Target: CarD-like/TRCF RNAP-interacting domain-containing protein from the Patescibacteria group, possibly a single domain of it.

Target sequence: MLDEILDLKKGDVIVRFGTVHKIFKVDQVELEDGKKDHIIHFQPVYKNRRNETLRLSIPVSNIDKTTIRLPVSKTVLREELKFLRQGEYQRTPFNRIKVKRIISTNEIHDVTKVLKTLWEEKRDEERNFTISKRNTFQLVMNRFEQETAYVLGLTLPEAKELITTALDVGWKRRPKDFKLNRAED

Starting minibinder: QSPYLEELKKGAEAIQLGDGKTIVFASYEDDKITLKAKSKDGKEKTKTLDADIDFEELLDAAKELAKEV

Computed backbone of the complex, before any changes:
């Protein structure tokens, strides 16, 4: 978010609140001390009934006080999809995952780690998939599918299918004798 | 307009909600989000939230705060 935020223009895309937004206007303004700044105006790329009229604005000089970032590269995104396909990875029980941090950090690998963890818990018939886990799963799935769709040039359904296919592969490749602290639920 | 720009100059993010008539300002500090809503007659209300709130929940809180002014 360092050098590229100085060149933000109409049509550029950012990730804000974990989801994809498009800049539709940039204004020049003069601050109180005579310094010049720009105000970016942006709105969700993927509209729904709750966000269709939503518009956001922030001075470029204050972006560093937020978790706004650019979308990841195709290479980084494909690495995350590869991670989802892996059977071997460092597992963390869901009750030790700090979901609050993931909501606030806007980092893509944090999202995919939680997504993969919750997919395994959802597929494990011996685990209780609580309302809290379901809500978190929907949040991280929505975040990852939006960025996947945008970065790879897919529709949301195509991105969701790509992601769920990767998760299924990873589930089939999991060590069958591997144990987390399953009783902690 | 001028009050809108004043809040932005302080580093707030402007959240324009619903029909385009409601603007709520968000400030971010120390893992907290402070929402501010202003009425046309100068009334202000604020609410502080943990930064761990989901975007949809943030929008709901902003809408509720705007109704209180």
């Amino acid at each position: 978010m360092l050098d590229e935020i100085l060149d933000l223009k109409k049509g550029d895309v950012i990730v804000r609140f974990g989801t994809v937004h498009k800049i539709f206007k940039v204004d020049q303004v003069e601050l109180e001390d005579g310094k010049k700044d720009h105000i970016i105006h942006f709105q969700p790329v993927y509209k729904n009934r709750r966000n269709e009229t939503l518009r956001l604005s922030i001075p470029v000089s204050n972006i560093d006080k937020t978790t706004i970032r650019l979308p990841v590269s195709k290479t980084v995104l494909r690495e995350e999809l590869k991670f989802l396909r892996q059977g071997e990875y460092q597992r963390t029980p869901f009750n030790r995952i700090k979901v609050k941090r993931i909501i606030s950090t806007n980092e893509i690998h944090d999202v995919t780690k939680v997504l993969k963890t919750l997919w395994e818990e959802k597929r494990d018939e011996e685990r209780n998939f609580t309302i809290s886990k379901r809500n978190t799963f929907q949040l991280v799935m929505n975040r990852f599918e939006q960025e996947t769709a945008y970065v790879l040039g897919l529709t949301l359904p195509e991105a969701k299918e790509l992601i769920t296919t990767a998760l299924d592969v990873g589930w089939k490749r999991r060590p069958k004798d591997f144990k987390l602290n399953r009783a902690e639920d | 307009q001028s009050p809108y720009l004043e809040e932005l100059k302080k580093g707030a993010e402007a959240i324009q909600l619903g029909d385009g008539k409601t603007i709520v300002f968000a400030s971010y500090e120390d893992d907290k989000i402070t929402l501010k809503a202003k009425s046309k007659d100068g009334k202000e209300k604020t609410k502080t939230l943990d930064a761990d709130i989901d975007f949809e929940e943030l929008l709901d809180a902003a809408k509720e705060l705007a109704k209180e002014v």

All structures and binding outcomes described here were predicted by computation, not measured.

## Round 1: L8F, D52Y

In the starting binder, Leu8 of helix 1 packed against target Ile39 and Ser57, and loop residue Asp52 lay against target Lys100. Predicted binding was stronger with L8F and D52Y, and this design became the current lead. Phe8 contacted target Ile39 and Pro59, Tyr52 reached Lys100 and Arg101, and the backbones of binder residues 8 and 12 hydrogen-bonded to target Asn62. Either ring may have helped by covering more nonpolar surface.

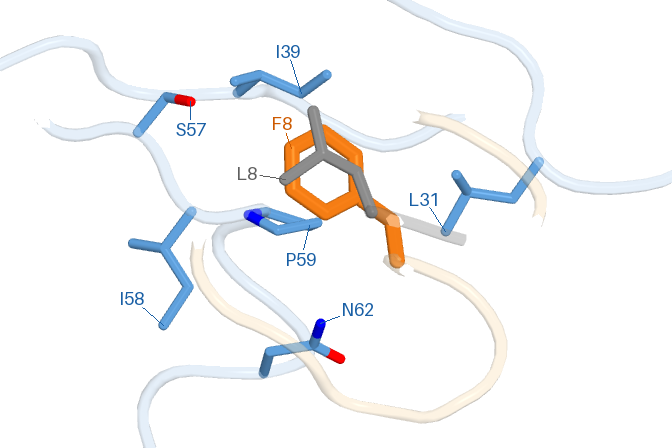
L8F near target Ile39, Pro59 and Asn62, with the old side chain gray, the new one orange and target residues blue. Here and below, any dashes link polar atoms that lie close in one sampled model; some don't hold up in repeat predictions, and the text doesn't count them.

## Round 2: F8H, E57L

Binder Phe8 rested on target Ile39 and Pro59, while Glu57 in helix 2 formed a salt bridge with target Lys100. The double mutant was predicted to bind worse and was dropped. His8 kept that packing and hydrogen-bonded to target Ser57, but the bonds to Asn62 disappeared, and Leu57 made no lasting contact. A polar ring may suit the Ile39 patch less well, though the mutations were not separated.

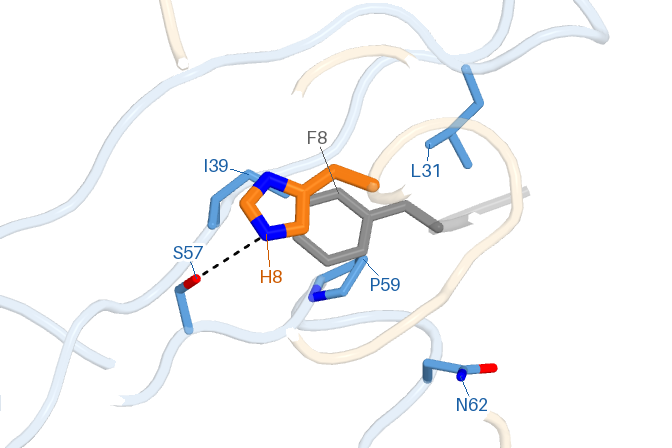
F8H beside target Ile39, Ser57 and Pro59.

## Round 3: L5I, L59Y

Binder Leu5 in helix 1 grazed target Glu30 and Leu31, and Leu59 in helix 2 packed against target Leu54. The variant scored below the current lead and was set aside. Ile5 settled against Leu31, and Tyr59 touched target Arg50 as well as Leu54. These added contacts did not explain the decline.

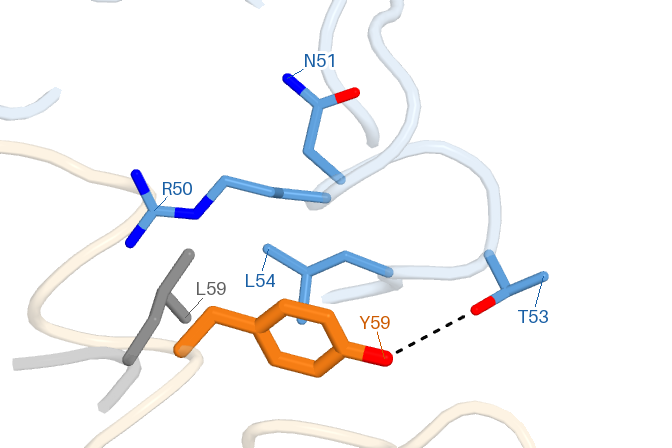
L59Y with target Arg50 and Leu54.

## Round 4: K9Q, E13V, E56Q

Three charged binder residues changed: Lys9 had hydrogen-bonded to the backbone of target Leu31, while Glu13 and Glu56 had formed salt bridges with target Arg16 and Arg50, respectively. Predicted binding was far weaker, so the current lead stayed. Gln9 only brushed target Glu32, Val13 packed against Leu56 and Ile58, and Gln56 met Arg50 without a charge to pair. Binder Ala12 also lost its bond to Asn62. The combined polar losses probably mattered, but none could be singled out.

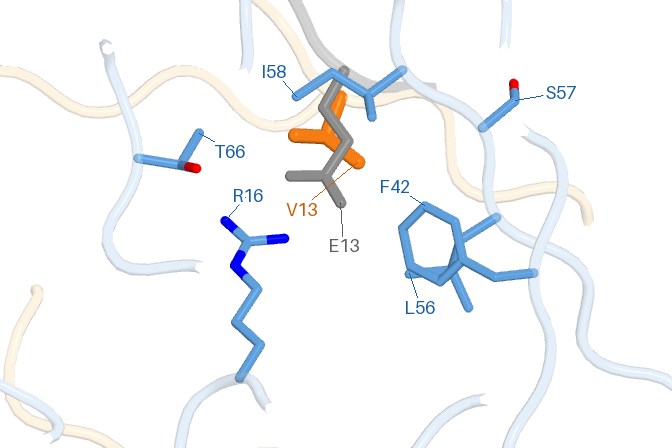
E13V among target Arg16, Leu56 and Ile58.

## Round 5: A12V, D54N, E56D

In the binder's loops, the Ala12 backbone bonded to target Asn62 and Asp54 touched target Leu139; helical Glu56 paired with target Arg50. By the model, the triple mutant was much less likely to bind, and it was discarded. Asn54 and Asp56 preserved their predecessors' contacts, but Val12 lost the Asn62 bond, and binder Lys9 lost its bond to target Leu31. A branched side chain may have distorted the loop at position 12.

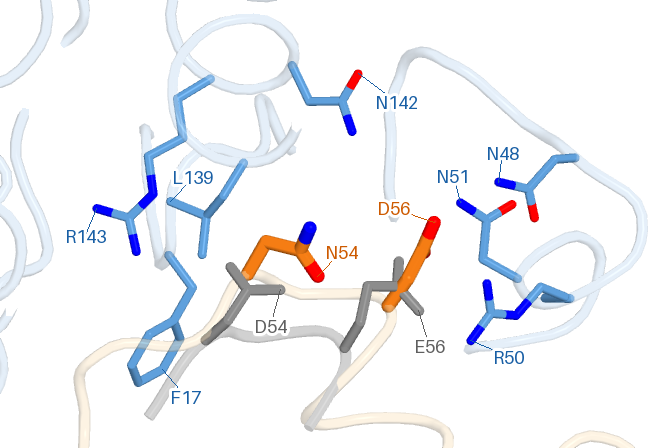
E56D and D54N with target Arg50 and Leu139.

## Round 6: A14I, E56D

Binder Ala14 in strand 1 made a backbone-to-backbone hydrogen bond with target Ser57, and Glu56 paired with target Arg50. The mutations together were predicted to be strongly deleterious and were not kept. Both interactions survived, while binder Lys9 shifted from target Leu31 to Glu32. Isoleucine might have crowded the binder's own fold, but the contacts offered no clear cause.

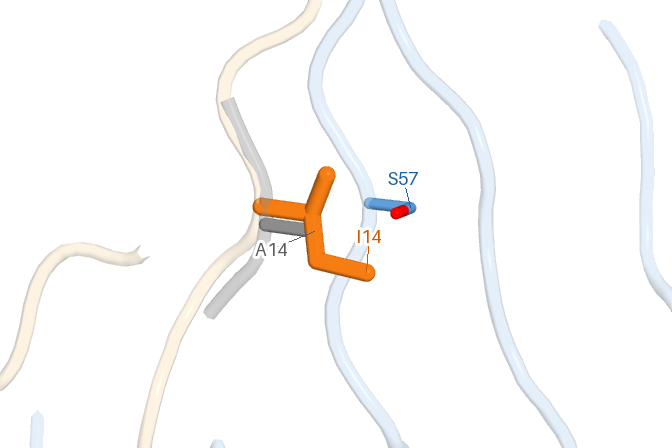
A14I next to target Ser57.

## Round 7: Q16D, F55L, E56D

Binder Gln16 in strand 1 packed and backbone-paired with target Arg55. In helix 2, Phe55 sat against target Phe17, Leu54 and Leu56, and Glu56 engaged Arg50. This variant was predicted to bind better and became the current lead.

Asp16 kept the pairing and placed a negative charge near Arg55, Leu55 retained target Phe17 and Leu54, and Asp56 held the salt bridge. Binder Ile15 now reached target Leu56, and the Leu17 backbone bonded to target Thr53. The smaller leucine may have let strand 1 settle closer. Since E56D also appeared here, the two preceding failures more likely arose from its companions.

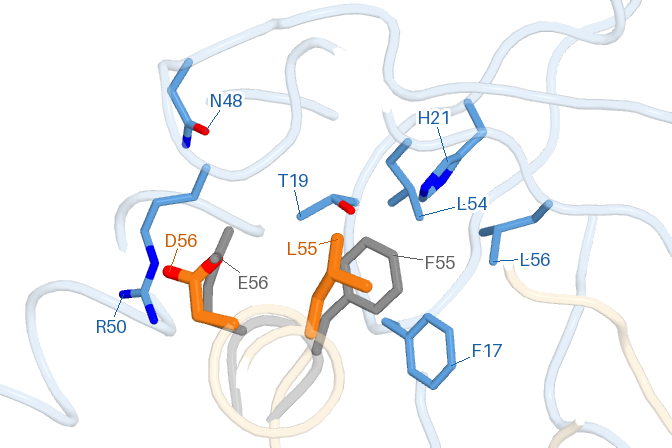
F55L and E56D near target Phe17, Arg50 and Leu54.

## Round 8: F8G, D56N

Binder Phe8 covered target Ile39, Ser57 and Pro59, and Asp56 paired with target Arg50. With both replaced, predicted binding was weaker, leaving the current lead in place. Gly8 scarcely reached the target, Asn56 could not form the salt bridge, and binder Lys9 and Ala12 lost their hydrogen bonds. Glycine removed the packing ring and may also have loosened helix 1, though the lost charge could have contributed.

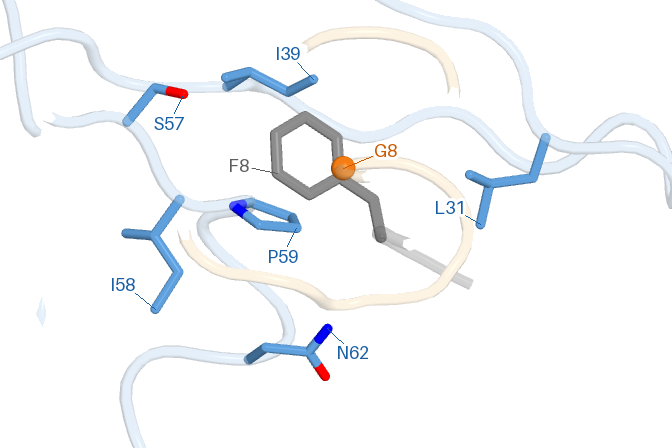
F8G opposite target Ile39, Ser57 and Pro59.

## Round 9: Y4F, G18Q

Binder Tyr4 in helix 1 only skimmed target Ser57, as loop residue Gly18 did target Thr53. The pair was predicted to be neutral and was not adopted. Phe4 remained peripheral, while Gln18 packed against target Thr53 and Arg55. Extra contact at this edge apparently added little.

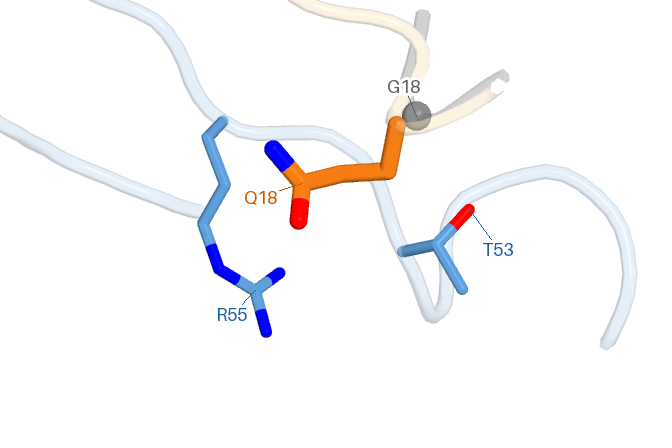
G18Q alongside target Thr53 and Arg55.

## Round 10: F8L, L55F

These mutations restored starting residues where binder Phe8 contacted target Ile39, Ser57, Pro59 and Asn62, and binder Leu55 contacted target Phe17 and Leu54. The result scored far below the current lead and was abandoned. Leu8 still touched Ile39 and Pro59, but the Asn62 bonds vanished. Phe55 regained target Leu56 as binder Ile15 lost it, suggesting that the two competed for that surface. Either reversion could have been costly.

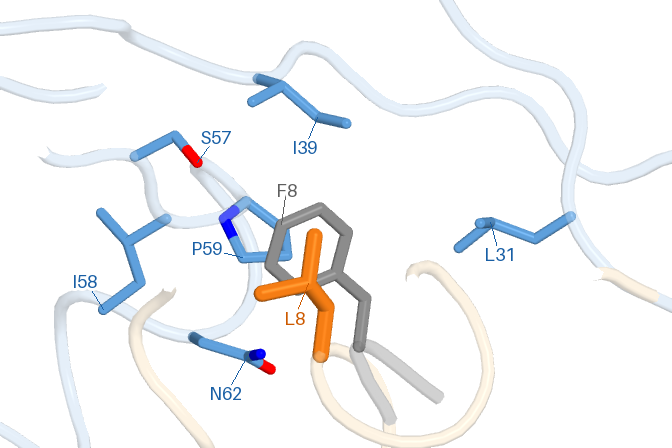
F8L with target Ile39, Pro59 and Asn62.

## Round 11: Y4D, E57V

Binder Tyr4 had marginal contact with target Ser57, and Glu57 formed a salt bridge with target Lys100. Predicted binding was essentially unchanged, and the current lead was retained. Neither new residue held onto the target, although binder Glu13 and Leu55 gained contacts around target Phe17. The Lys100 bridge seemed dispensable, pointing toward F8H as the likelier problem in round 2.

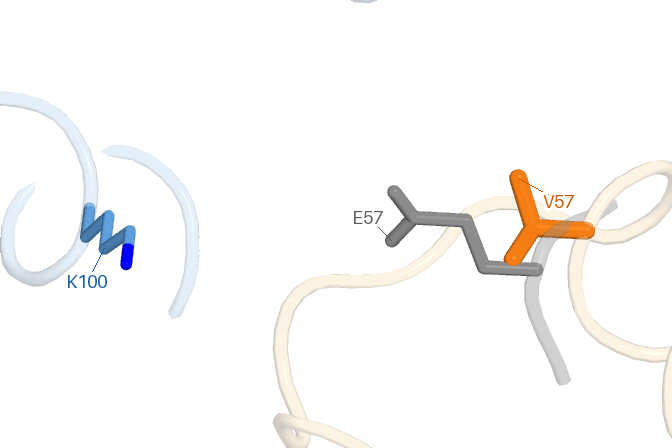
E57V facing target Lys100.

## Round 12: L59I, K63R

In helix 2, binder Leu59 packed against target Asn51 and Leu54, and Lys63 hydrogen-bonded to the backbone of target Arg50. The model judged the variant more likely to bind, making it the current lead. Ile59 added packing against Arg50, and Arg63 kept the hydrogen bond. Tyr59 had also reached Arg50 in a weaker design, so any benefit may have come from isoleucine's compact shape or arginine's broader hydrogen-bonding group.

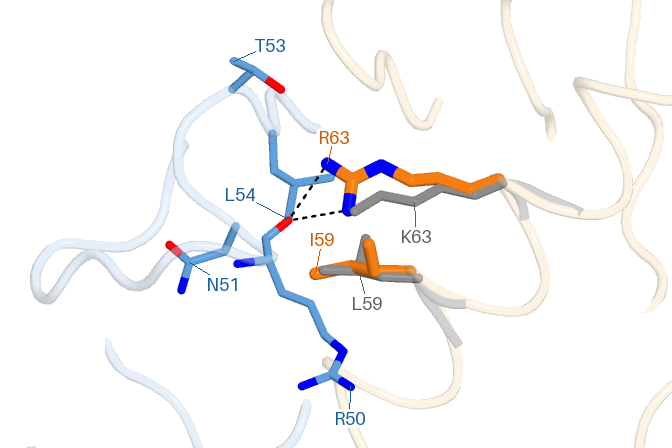
L59I and K63R around target Arg50, Asn51 and Leu54.

## Round 13: E13M, D50P

Binder Glu13 paired with target Arg16 and touched Ile58, whereas Asp50 in strand 4 had no lasting target contact. The variant scored level with the current lead and was not carried forward. Met13 traded the salt bridge for packing on target Phe17 and kept Ile58, while Pro50 stayed clear of the target. The Ala51 backbone of the binder picked up Arg16. These gains may have offset the lost bridge.

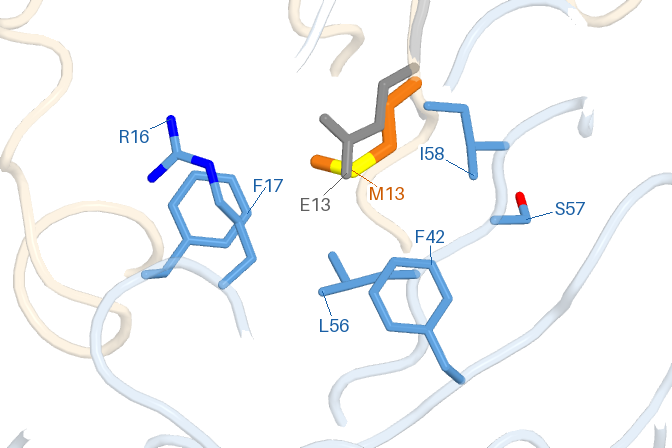
E13M near target Arg16, Phe17 and Ile58.

## Round 14: K40P, K67A

Neither binder Lys40, in a loop, nor Lys67, in helix 2, made steady contact with the target. Their replacement was predicted to be neutral, so the current lead stood. The new residues also lay outside the interface. Binder Asp56 lost its salt bridge to target Arg50 without evident cost, perhaps because binder Asp60 could still pair with that arginine.

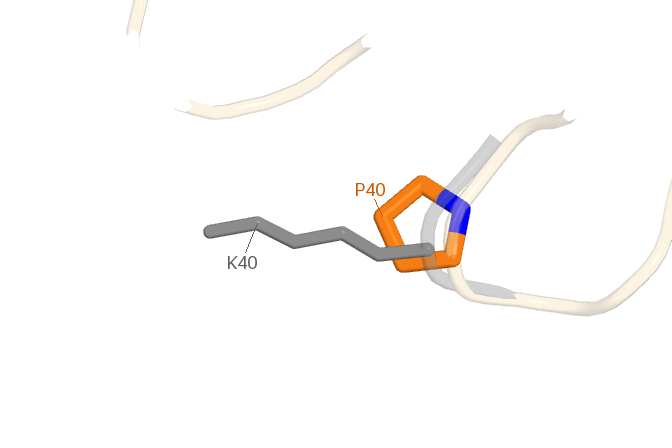
K40P, with no target residue close enough to draw.

## Round 15: D16N, Y52D, L55F

Binder Asp16 paired with target Arg55, Tyr52 lay across target Lys100, Arg101 and Ser104, and Leu55 sat against target Phe17 and Leu54. The triple mutant was predicted to bind worse and was rejected. Asn16 kept the backbone pairing, but Asp52 touched only Lys100. Phe55 moved off Phe17 toward target Thr19, His21 and Pro44, and binder Ile59 lost Arg50 and Asn51. Reduced coverage at position 52 and a displaced helix 2 were both plausible causes.

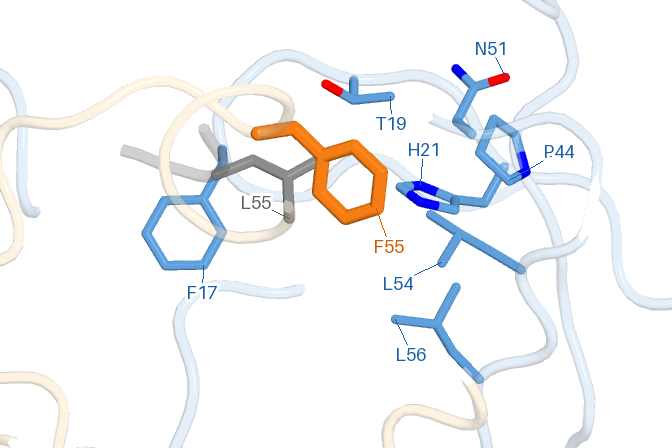
L55F among target Phe17, Thr19, His21 and Pro44.

## Final design

The best design came from round 12 and carried L8F, Q16D, D52Y, F55L, E56D, L59I and K63R. Its predicted binding was far stronger than the starting binder's, with a confidently modelled interface.

Final sequence: QSPYLEEFKKGAEAIDLGDGKTIVFASYEDDKITLKAKSKDGKEKTKTLDAYIDLDELIDAARELAKEV

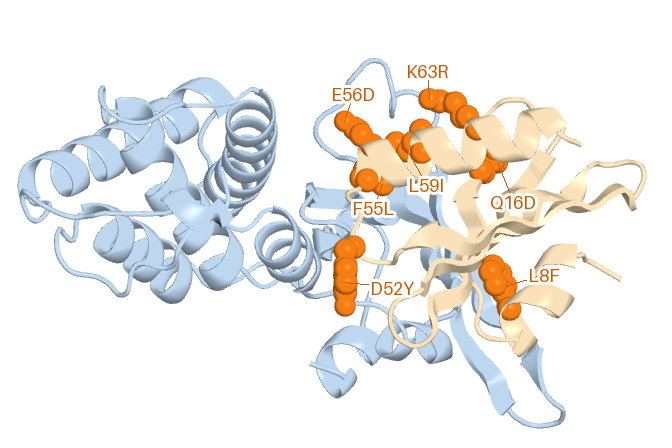
The final complex, with the target pale blue, the binder pale orange and side chains changed from the start as orange spheres.

The predictions favored a binder strand that paired through residues 14 and 16 with target Ser57 and Arg55, flanked by nonpolar packing. On one side, Phe8 covered target Ile39 and Pro59, with the nearby backbone bonded to Asn62. On the other, aliphatic Leu55, Leu58 and Ile59 covered target Phe17 and Leu54, and aromatic Tyr52 spanned target Lys100 to Ser104. Acidic residues at binder positions 16, 56 and 60 suited target Arg55 and Arg50, with Arg63 bonding to the Arg50 backbone. Individual salt bridges were often expendable, and binder positions 4, 18, 40, 50, 57 and 67 tolerated the changes tried.

Although every mutation was tested in combination, the predictions argued against replacing binder Phe8, placing branched side chains at Ala12 or Ala14, or putting aromatic rings at positions 55 and 59.